The binder covers the exposed edge of a beta sheet, along with nearby loops and part of a helix, on the UPF0201 protein TCELL_0077 from Desulfurococcaceae. It is a 63-residue minibinder that lays its third strand along this edge and rests its helix on the sheet.

Target sequence, possibly a single domain of the protein: MPRVTVEAEVRPTESVEKVKRAVQNFFAGDLLVLEVREGWFIVRGVSDSIESLRALRDRARAEGIEPALRSYLVKNRRGNTTSLMLHKQAAYVGRISLIDTPKESPLGPITITIEGDDLDQSIDYLTSS

Starting binder: MKRYRAIARREGDSVRLRVIDLDDPSRTMNVELDGNPSLEEIGRRLRREAIGDPDAEIEIVEE

The two are predicted to dock like this:
């Protein structure tokens, strides 16, 4: 069974609720808010089901980017783990914008990590037509 | 085995938790969970999502 972890920073100038909504556009699961320091938070969620990312799959299909998403996930693969970073503002409006470095998202990315014994099946799920 | 105390305060649609490491009480973390989870759910989520240790022993105290 895959483990899906989602994480996003909430900078002092941001709304926790808006960051949660950006994450929830792509992740179906309970979220917690961890205070890193006064006024600075992390939104984190964990799921044991790749179906927690169904909205990501559906959006990738709608945008027609399945081959690009597959290549991205394969490139980031290390052992039984892969990850993706989403531009946070694009995610807030429900669009996929894959980034390679955290700086490409001015207030930090949404990071999704997928880990499991059969990672190929998880990648296939997310990139299927 | 790591031991923690989580002091819970229910705030309507959320629960705020102050999590204290009993082996180093100067180390605390503040966590907020949406909704009105049971004590069992709070413990499970803290171990997995905040502490990162599935074997952590957590004493939950409600304010």
């Amino acid at each position: 069974m895959p483990r899906v972890t989602v994480e996003a920073e909430v900078r002092p100038t941001e709304s926790v609720e808006k960051v949660k909504r950006a994450v929830q556009n792509f992740f179906a699961g309970d979220l917690l808010v961890l205070e890193v320091r006064e006024g600075w938070f992390i939104v984190r969620g964990v799921s044991d089901s790749i179906e927690s990312l169904r909205a990501l799959r559906d959006r990738a299909r709608a945008e027609g980017i399945e081959p690009a998403l597959r290549s991205y996930l394969v490139k980031n693969r290390r052992g039984n783990t892969t990850s993706l970073m989403l531009h946070k503002q694009a995610a807030y409006v429900g669009r996929i914008s894959l980034i390679d470095t955290p700086k490409e998202s001015p207030l930090g990315p949404i990071t999704i990590t997928i880990e499991g014994d059969d990672l190929d099946q998880s990648i296939d799920y997310l990139t299927s037509s | 085995m790591k031991r923690y105390r989580a002091i819970a305060r229910r705030e309507g649609d959320s629960v705020r938790l102050r999590v204290i490491d009993l082996d180093d009480p100067s180390r605390t973390m503040n966590v907020e969970l949406d909704g009105n989870p049971s004590l069992e759910e709070i413990g499970r989520r803290l171990r997995r999502e905040a502490i990162g240790d599935p074997d952590a022993e957590i004493e939950i105290v409600e304010e």

All structures and binding outcomes here are computed predictions, and none comes from an experiment. Each mutant is compared with its parent, the best design up to that point. Replacements always refer to the binder.

## Mutant 1: E32T and E49L

Problem: Binder Glu32 pairs through its backbone with target Val33. On the helix, Glu49 lies against target Leu32 and Val46 and makes a backbone hydrogen bond with target Arg44. Are E32T and E49L bad news for binding?

Solution: No, predicted binding rises greatly, and this becomes the parent. Thr32 keeps the pairing. Leu49 keeps the old contacts and also nestles against target Asp30, Arg44 and Gly45, while binder Arg45 gains a salt bridge to Asp30. Leucine probably suits this largely nonpolar patch better than a charged side chain, though threonine's preference for strands may contribute.

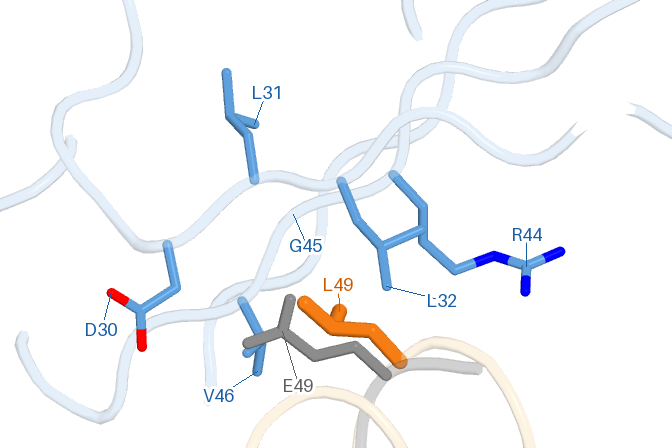
E49L near target Leu32, Arg44 and Val46, with the old side chain gray, the new one orange and target residues blue. In every panel, a dashed line is a polar contact in that particular model; some don't hold up in repeat predictions, and the text doesn't count them.

## Mutant 2: T28V

Problem: Binder Thr28, on the third strand, makes no lasting target contact. Does T28V undermine what the parent does well?

Solution: No, it keeps pace in the prediction, and the parent stays. Valine is similar in shape and also stays clear of the target.

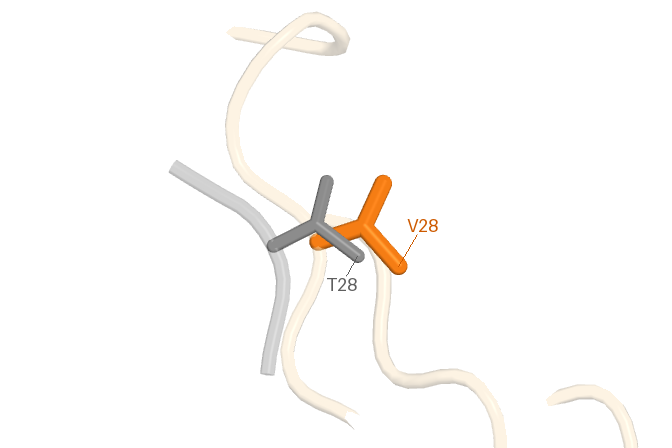
T28V, with no target residue close enough to draw.

## Mutant 3: T28V and N30L

Problem: Binder Thr28 is off the interface, while Asn30 hydrogen-bonds to target Glu35 through both backbone and side chain. Would T28V with N30L bind more weakly or more strongly?

Solution: More weakly, the prediction says. Val28 still makes no contact. Leu30 keeps the backbone pairing but loses the side-chain bond, and binder Met29 leaves target Leu34. Since T28V alone is neutral, suspicion falls on N30L.

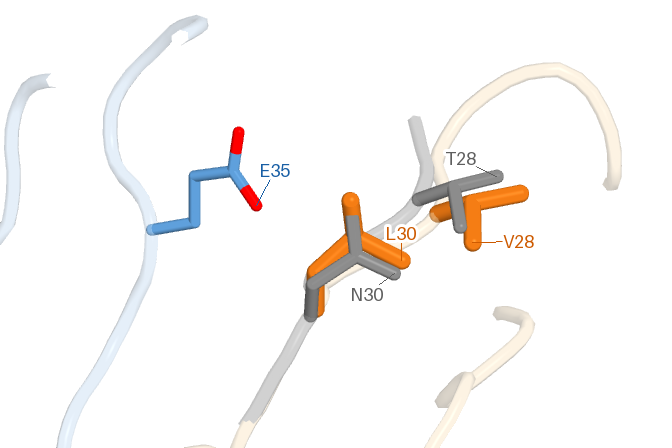
N30L and T28V, with target Glu35.

## Mutant 4: N30L

Problem: N30L alone replaces the binder asparagine that bonds to and rests against target Glu35. With budget only for improvements, does it qualify?

Solution: It doesn't; predicted binding goes down. Leu30 still touches Glu35 and pairs with its backbone, but a hydrocarbon side chain is probably a poorer neighbor for a carboxylate than an amide is.

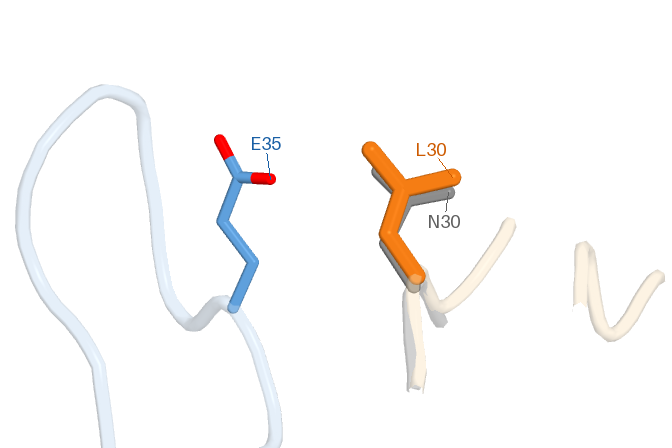
N30L beside target Glu35.

## Mutant 5: M29L, L33Y and D34N

Problem: On the binder's third strand, Met29 touches target Leu34, Leu33 touches target Leu32, and Asp34 forms a salt bridge with target Lys20. Do M29L, L33Y and D34N spell trouble?

Solution: Yes, predicted binding suffers badly. The binder cannot be placed reliably, so its new contacts are unknown. Tyrosine may be too bulky, and asparagine lacks the charge to pair with Lys20, but no replacement can be singled out.

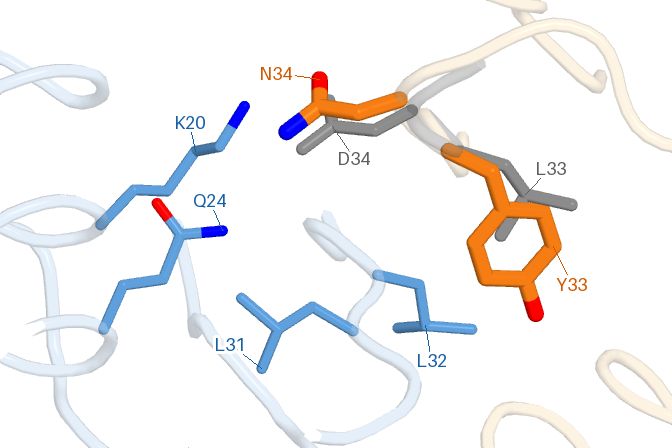
L33Y and D34N laid onto the parent's pose, near target Lys20 and Leu32.

## Mutant 6: V15I, T28V and A50L

Problem: Binder Val15, on the second strand, and Thr28 make no steady target contact. Ala50, on the helix, only grazes target Leu32 and Arg44. Do V15I, T28V and A50L undercut the parent?

Solution: No, they build on it: predicted binding improves, and this becomes the parent. Ile15 and Val28 stay off the target, while Leu50 reaches target Leu34. That nonpolar contact may help, though it is not tested alone. The gain comes even as binder Met29 leaves Leu34, Arg48 stops resting on target Val46, and Asn30 loses its side-chain bond to target Glu35, so that bond appears dispensable.

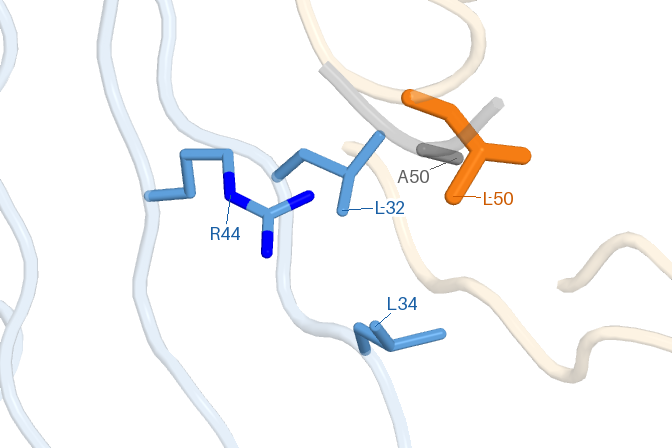
A50L near target Leu32, Leu34 and Arg44.

## Mutant 7: L33E, R48F and L49R

Problem: Binder Leu33 and Leu49 both touch target Leu32, and Leu49 covers the surrounding patch. Binder Arg48 bonds to the backbone of target Val46 and forms a salt bridge with target Asp48. Would L33E, R48F and L49R weaken or strengthen binding?

Solution: Most likely weaken it greatly, and no dependable pose is predicted. Placing charges on a nonpolar patch while removing a salt bridge is a plausible cause.

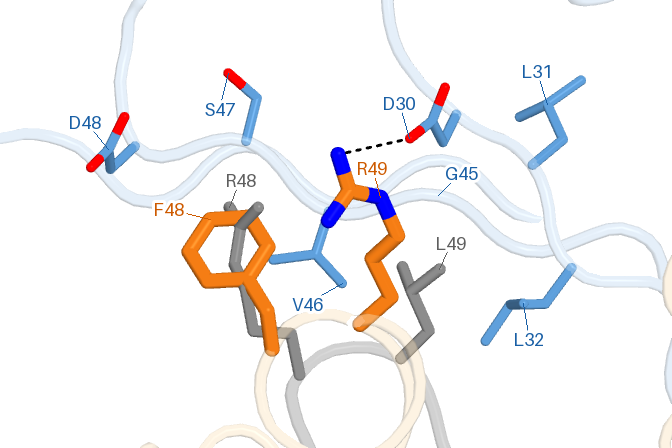
L49R and R48F near target Leu32, Val46 and Asp48.

## Mutant 8: L33E and E41G

Problem: Binder Leu33 leans on target Leu32, and the helix residue Glu41 sits near the like-charged target Asp30. Are L33E and E41G worth paying for?

Solution: They aren't; predicted binding drops sharply, and the binder's placement is uncertain. Any relief from repulsion is probably outweighed by a charge beside Leu32, by glycine loosening the helix, or by both.

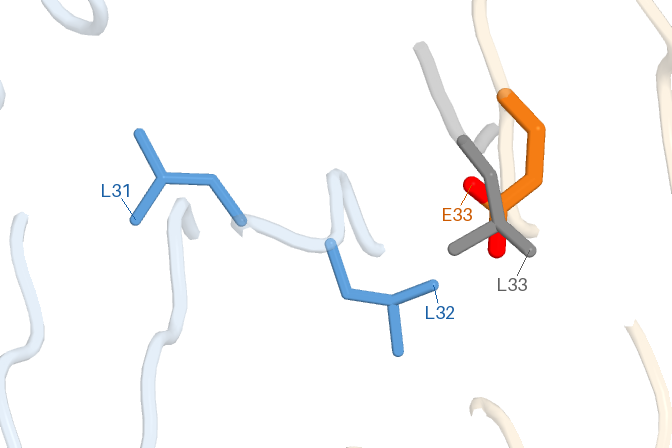
L33E near target Leu31 and Leu32.

## Mutant 9: N30K, V31A and L46M

Problem: Binder Asn30 pairs with the backbone of target Glu35. Val31 rests on target Leu32, which the helix residue Leu46 just brushes. Are N30K, V31A and L46M bad news?

Solution: Yes, predicted binding suffers. Lys30 keeps the pairing and lies against Glu35 without a salt bridge. Ala31 still touches Leu32, but Met46 makes no steady contact. Binder Leu50 leaves target Leu34, while binder Arg48 and Leu49 gain some contact. Thinner cover over Leu32 may be responsible, though the contacts give no clear answer.

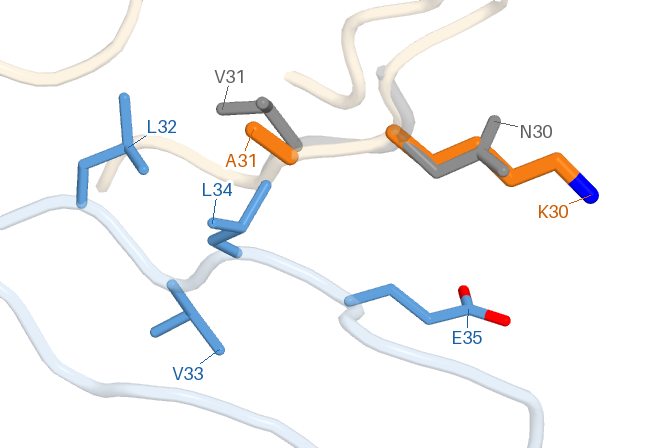
N30K and V31A along the target strand from Leu32 to Glu35.

## Mutant 10: D34A and R48E

Problem: Binder Asp34 and Arg48 form salt bridges with target Lys20 and Asp48, respectively. Do D34A and R48E undermine the parent?

Solution: Yes, predicted binding falls steeply, and the binder shifts. Ala34 makes a backbone bond to target Asp30, and Glu48 finds target Arg3. The strand slips, so binder Asn30 pairs with target Val33 instead of Glu35, and binder Leu33 leaves target Leu32. The original salt bridges probably help hold the strands in register.

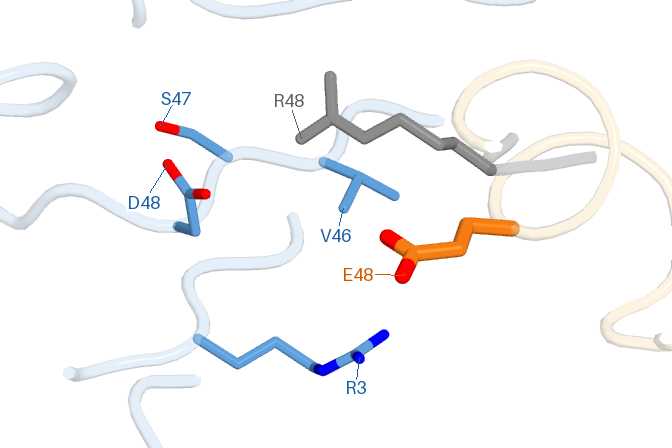
R48E near target Arg3, Val46 and Asp48.

## Mutant 11: N30E, D34E and L49F

Problem: Binder Asn30 pairs with target Glu35, Asp34 bridges to target Lys20, and Leu49 covers the patch around target Leu32. With N30E, D34E and L49F, is binding weaker or stronger?

Solution: Weaker, by prediction, and the binder slides. Glu30 pairs with target Val33, and binder Val28 takes over Glu35. Phe49 still covers target Leu32 and Val46. Glu34 keeps the charge yet leaves Lys20 for target Gly29 and Asp30. Side-chain length may matter here, although repulsion between Glu30 and Glu35 could also drive the slip.

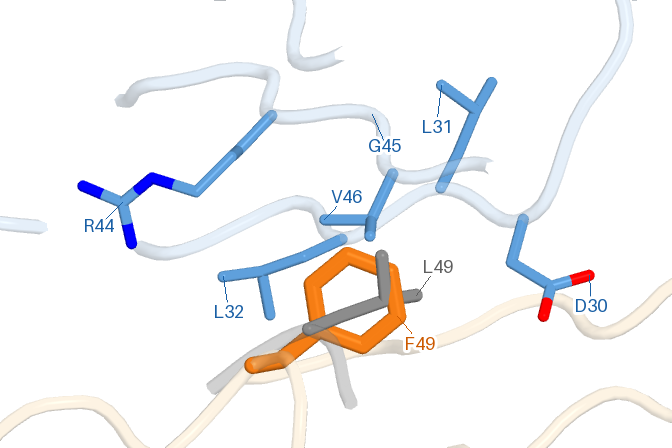
L49F near target Leu31, Leu32 and Val46.

## Mutant 12: N30Y, V31W and D34W

Problem: Binder Asn30, Val31 and Asp34 meet target Glu35, Leu32 and Lys20, respectively. Do N30Y, V31W and D34W earn a place in the budget?

Solution: They don't; predicted binding plunges, with no trustworthy pose. The large rings may crowd the paired strands, and tryptophan cannot form the Lys20 salt bridge.

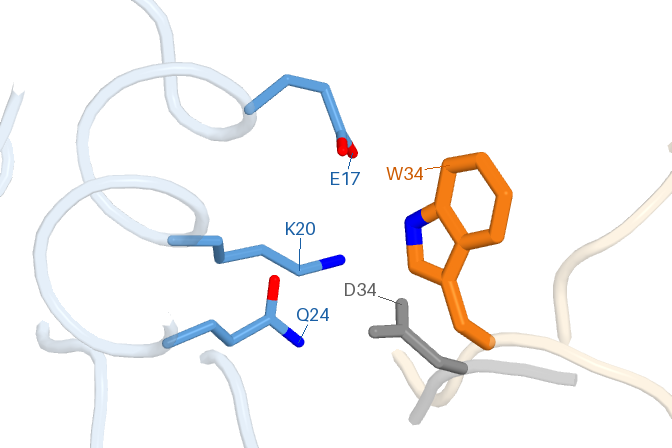
D34W laid onto the parent's pose, near target Glu17, Lys20 and Gln24.

## Mutant 13: V31F and R48N

Problem: Binder Val31 sits on target Leu32, and Arg48 holds target Asp48 and the Val46 backbone. Do V31F and R48N harm binding?

Solution: Yes, severely in the prediction, which cannot settle on a placement. Phenylalanine may overfill valine's space, while asparagine is short and uncharged. Either could be the cause.

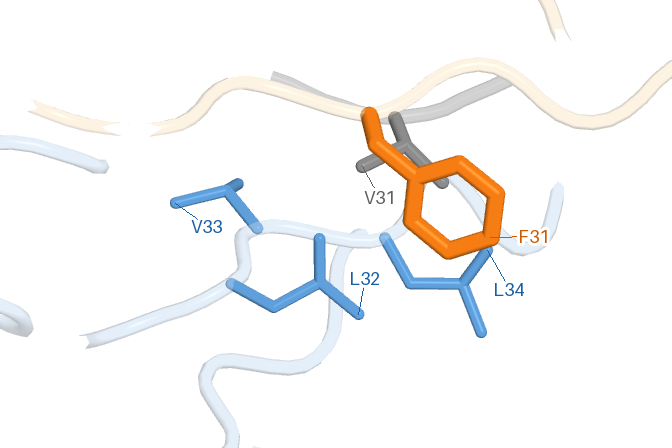
V31F near target Leu32, Val33 and Leu34.

## Mutant 14: P37V

Problem: Binder Pro37 lies in a loop with no lasting target contact. Does P37V erode the parent's strengths?

Solution: No, predicted binding holds about level, and the parent stays. Val37 also misses the target, and the loop seems to tolerate losing proline's rigidity.

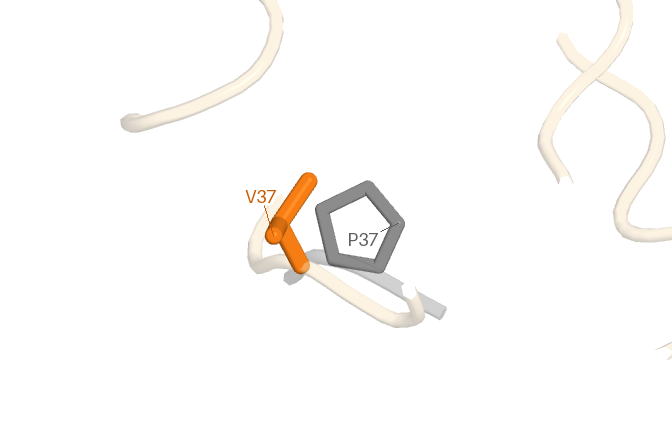
P37V, with no target residue within drawing range.

## Mutant 15: R48K

Problem: Binder Arg48 pairs with target Asp48 and hydrogen-bonds to the backbone of target Val46. Would R48K bind more weakly or more strongly?

Solution: More strongly, according to the prediction, and this becomes the parent. Lys48 keeps the salt bridge and lies against Val46 in place of the hydrogen bond. Binder Leu49 trades target Gly45 and Val46 for Leu31, and binder Leu50 leaves target Leu34, so that contact is evidently optional. The slimmer lysine may fit better over Val46 while supplying the same charge.

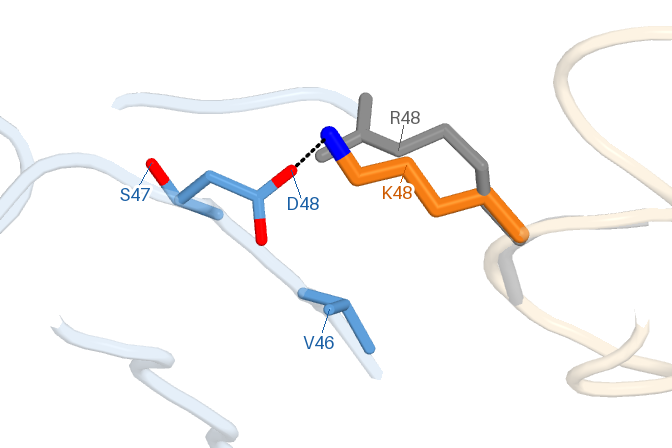
R48K beside target Val46, Ser47 and Asp48.

## Mutant 16: D34Q

Problem: Binder Asp34 forms the salt bridge with target Lys20. If only improvements are funded, does D34Q qualify?

Solution: It doesn't; predicted binding falls a long way. Gln34 moves to target Gly29 and Asp30. The strand slips, pairing binder Asn30 with target Val33 and binder Thr32 with target Leu31, and binder Leu33 leaves target Leu32. Since this replacement alone shifts the pose, Asp34 probably anchors the register.

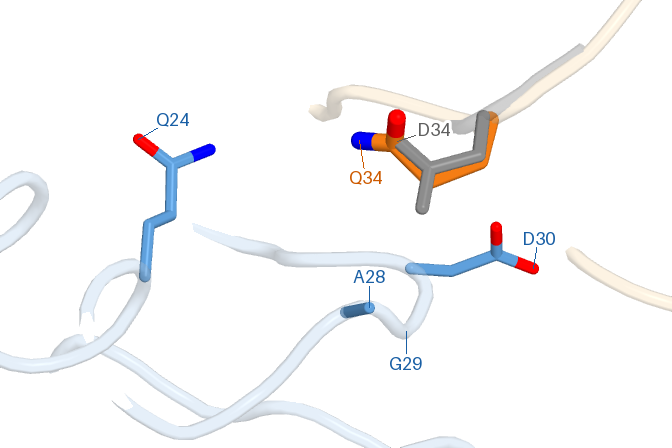
D34Q with the old binder laid onto the new pose, near target Gln24, Gly29 and Asp30.

## What the target wants

The best design is mutant 15, which carries V15I, T28V, E32T, R48K, E49L and A50L. It is predicted to bind far better than the starting binder, with a confidently modelled interface.

Final binder: MKRYRAIARREGDSIRLRVIDLDDPSRVMNVTLDGNPSLEEIGRRLRKLLIGDPDAEIEIVEE

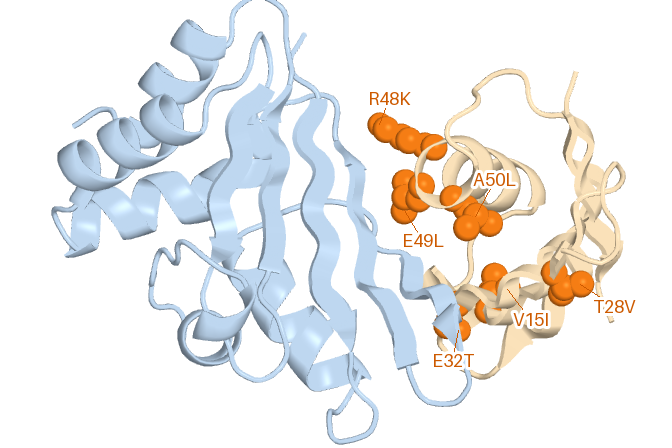
The final complex, with the target pale blue, the binder pale orange and side chains that differ from the start as orange spheres.

The predictions favor a binder strand whose Asn30 and Thr32 pair through their backbones with target Glu35 and Val33. Binder position 34 does best as aspartate, facing target Lys20. Every mutant that changes it loses predicted binding, even one that keeps the charge.

Around target Leu32, the predictions favor medium-sized nonpolar side chains, namely binder Val31, Leu33 and Leu49. Positive charges suit the border, where binder Arg44 and Arg45 meet target Asp30, and binder position 48 meets target Asp48, with lysine preferred to arginine.

They argue against leucine at binder position 30. They also disfavor charges or large rings over the nonpolar patch and loss of the positive charge at binder position 48, although those changes appear only in combinations. Away from the interface, valine at binder position 28 or 37 makes little predicted difference.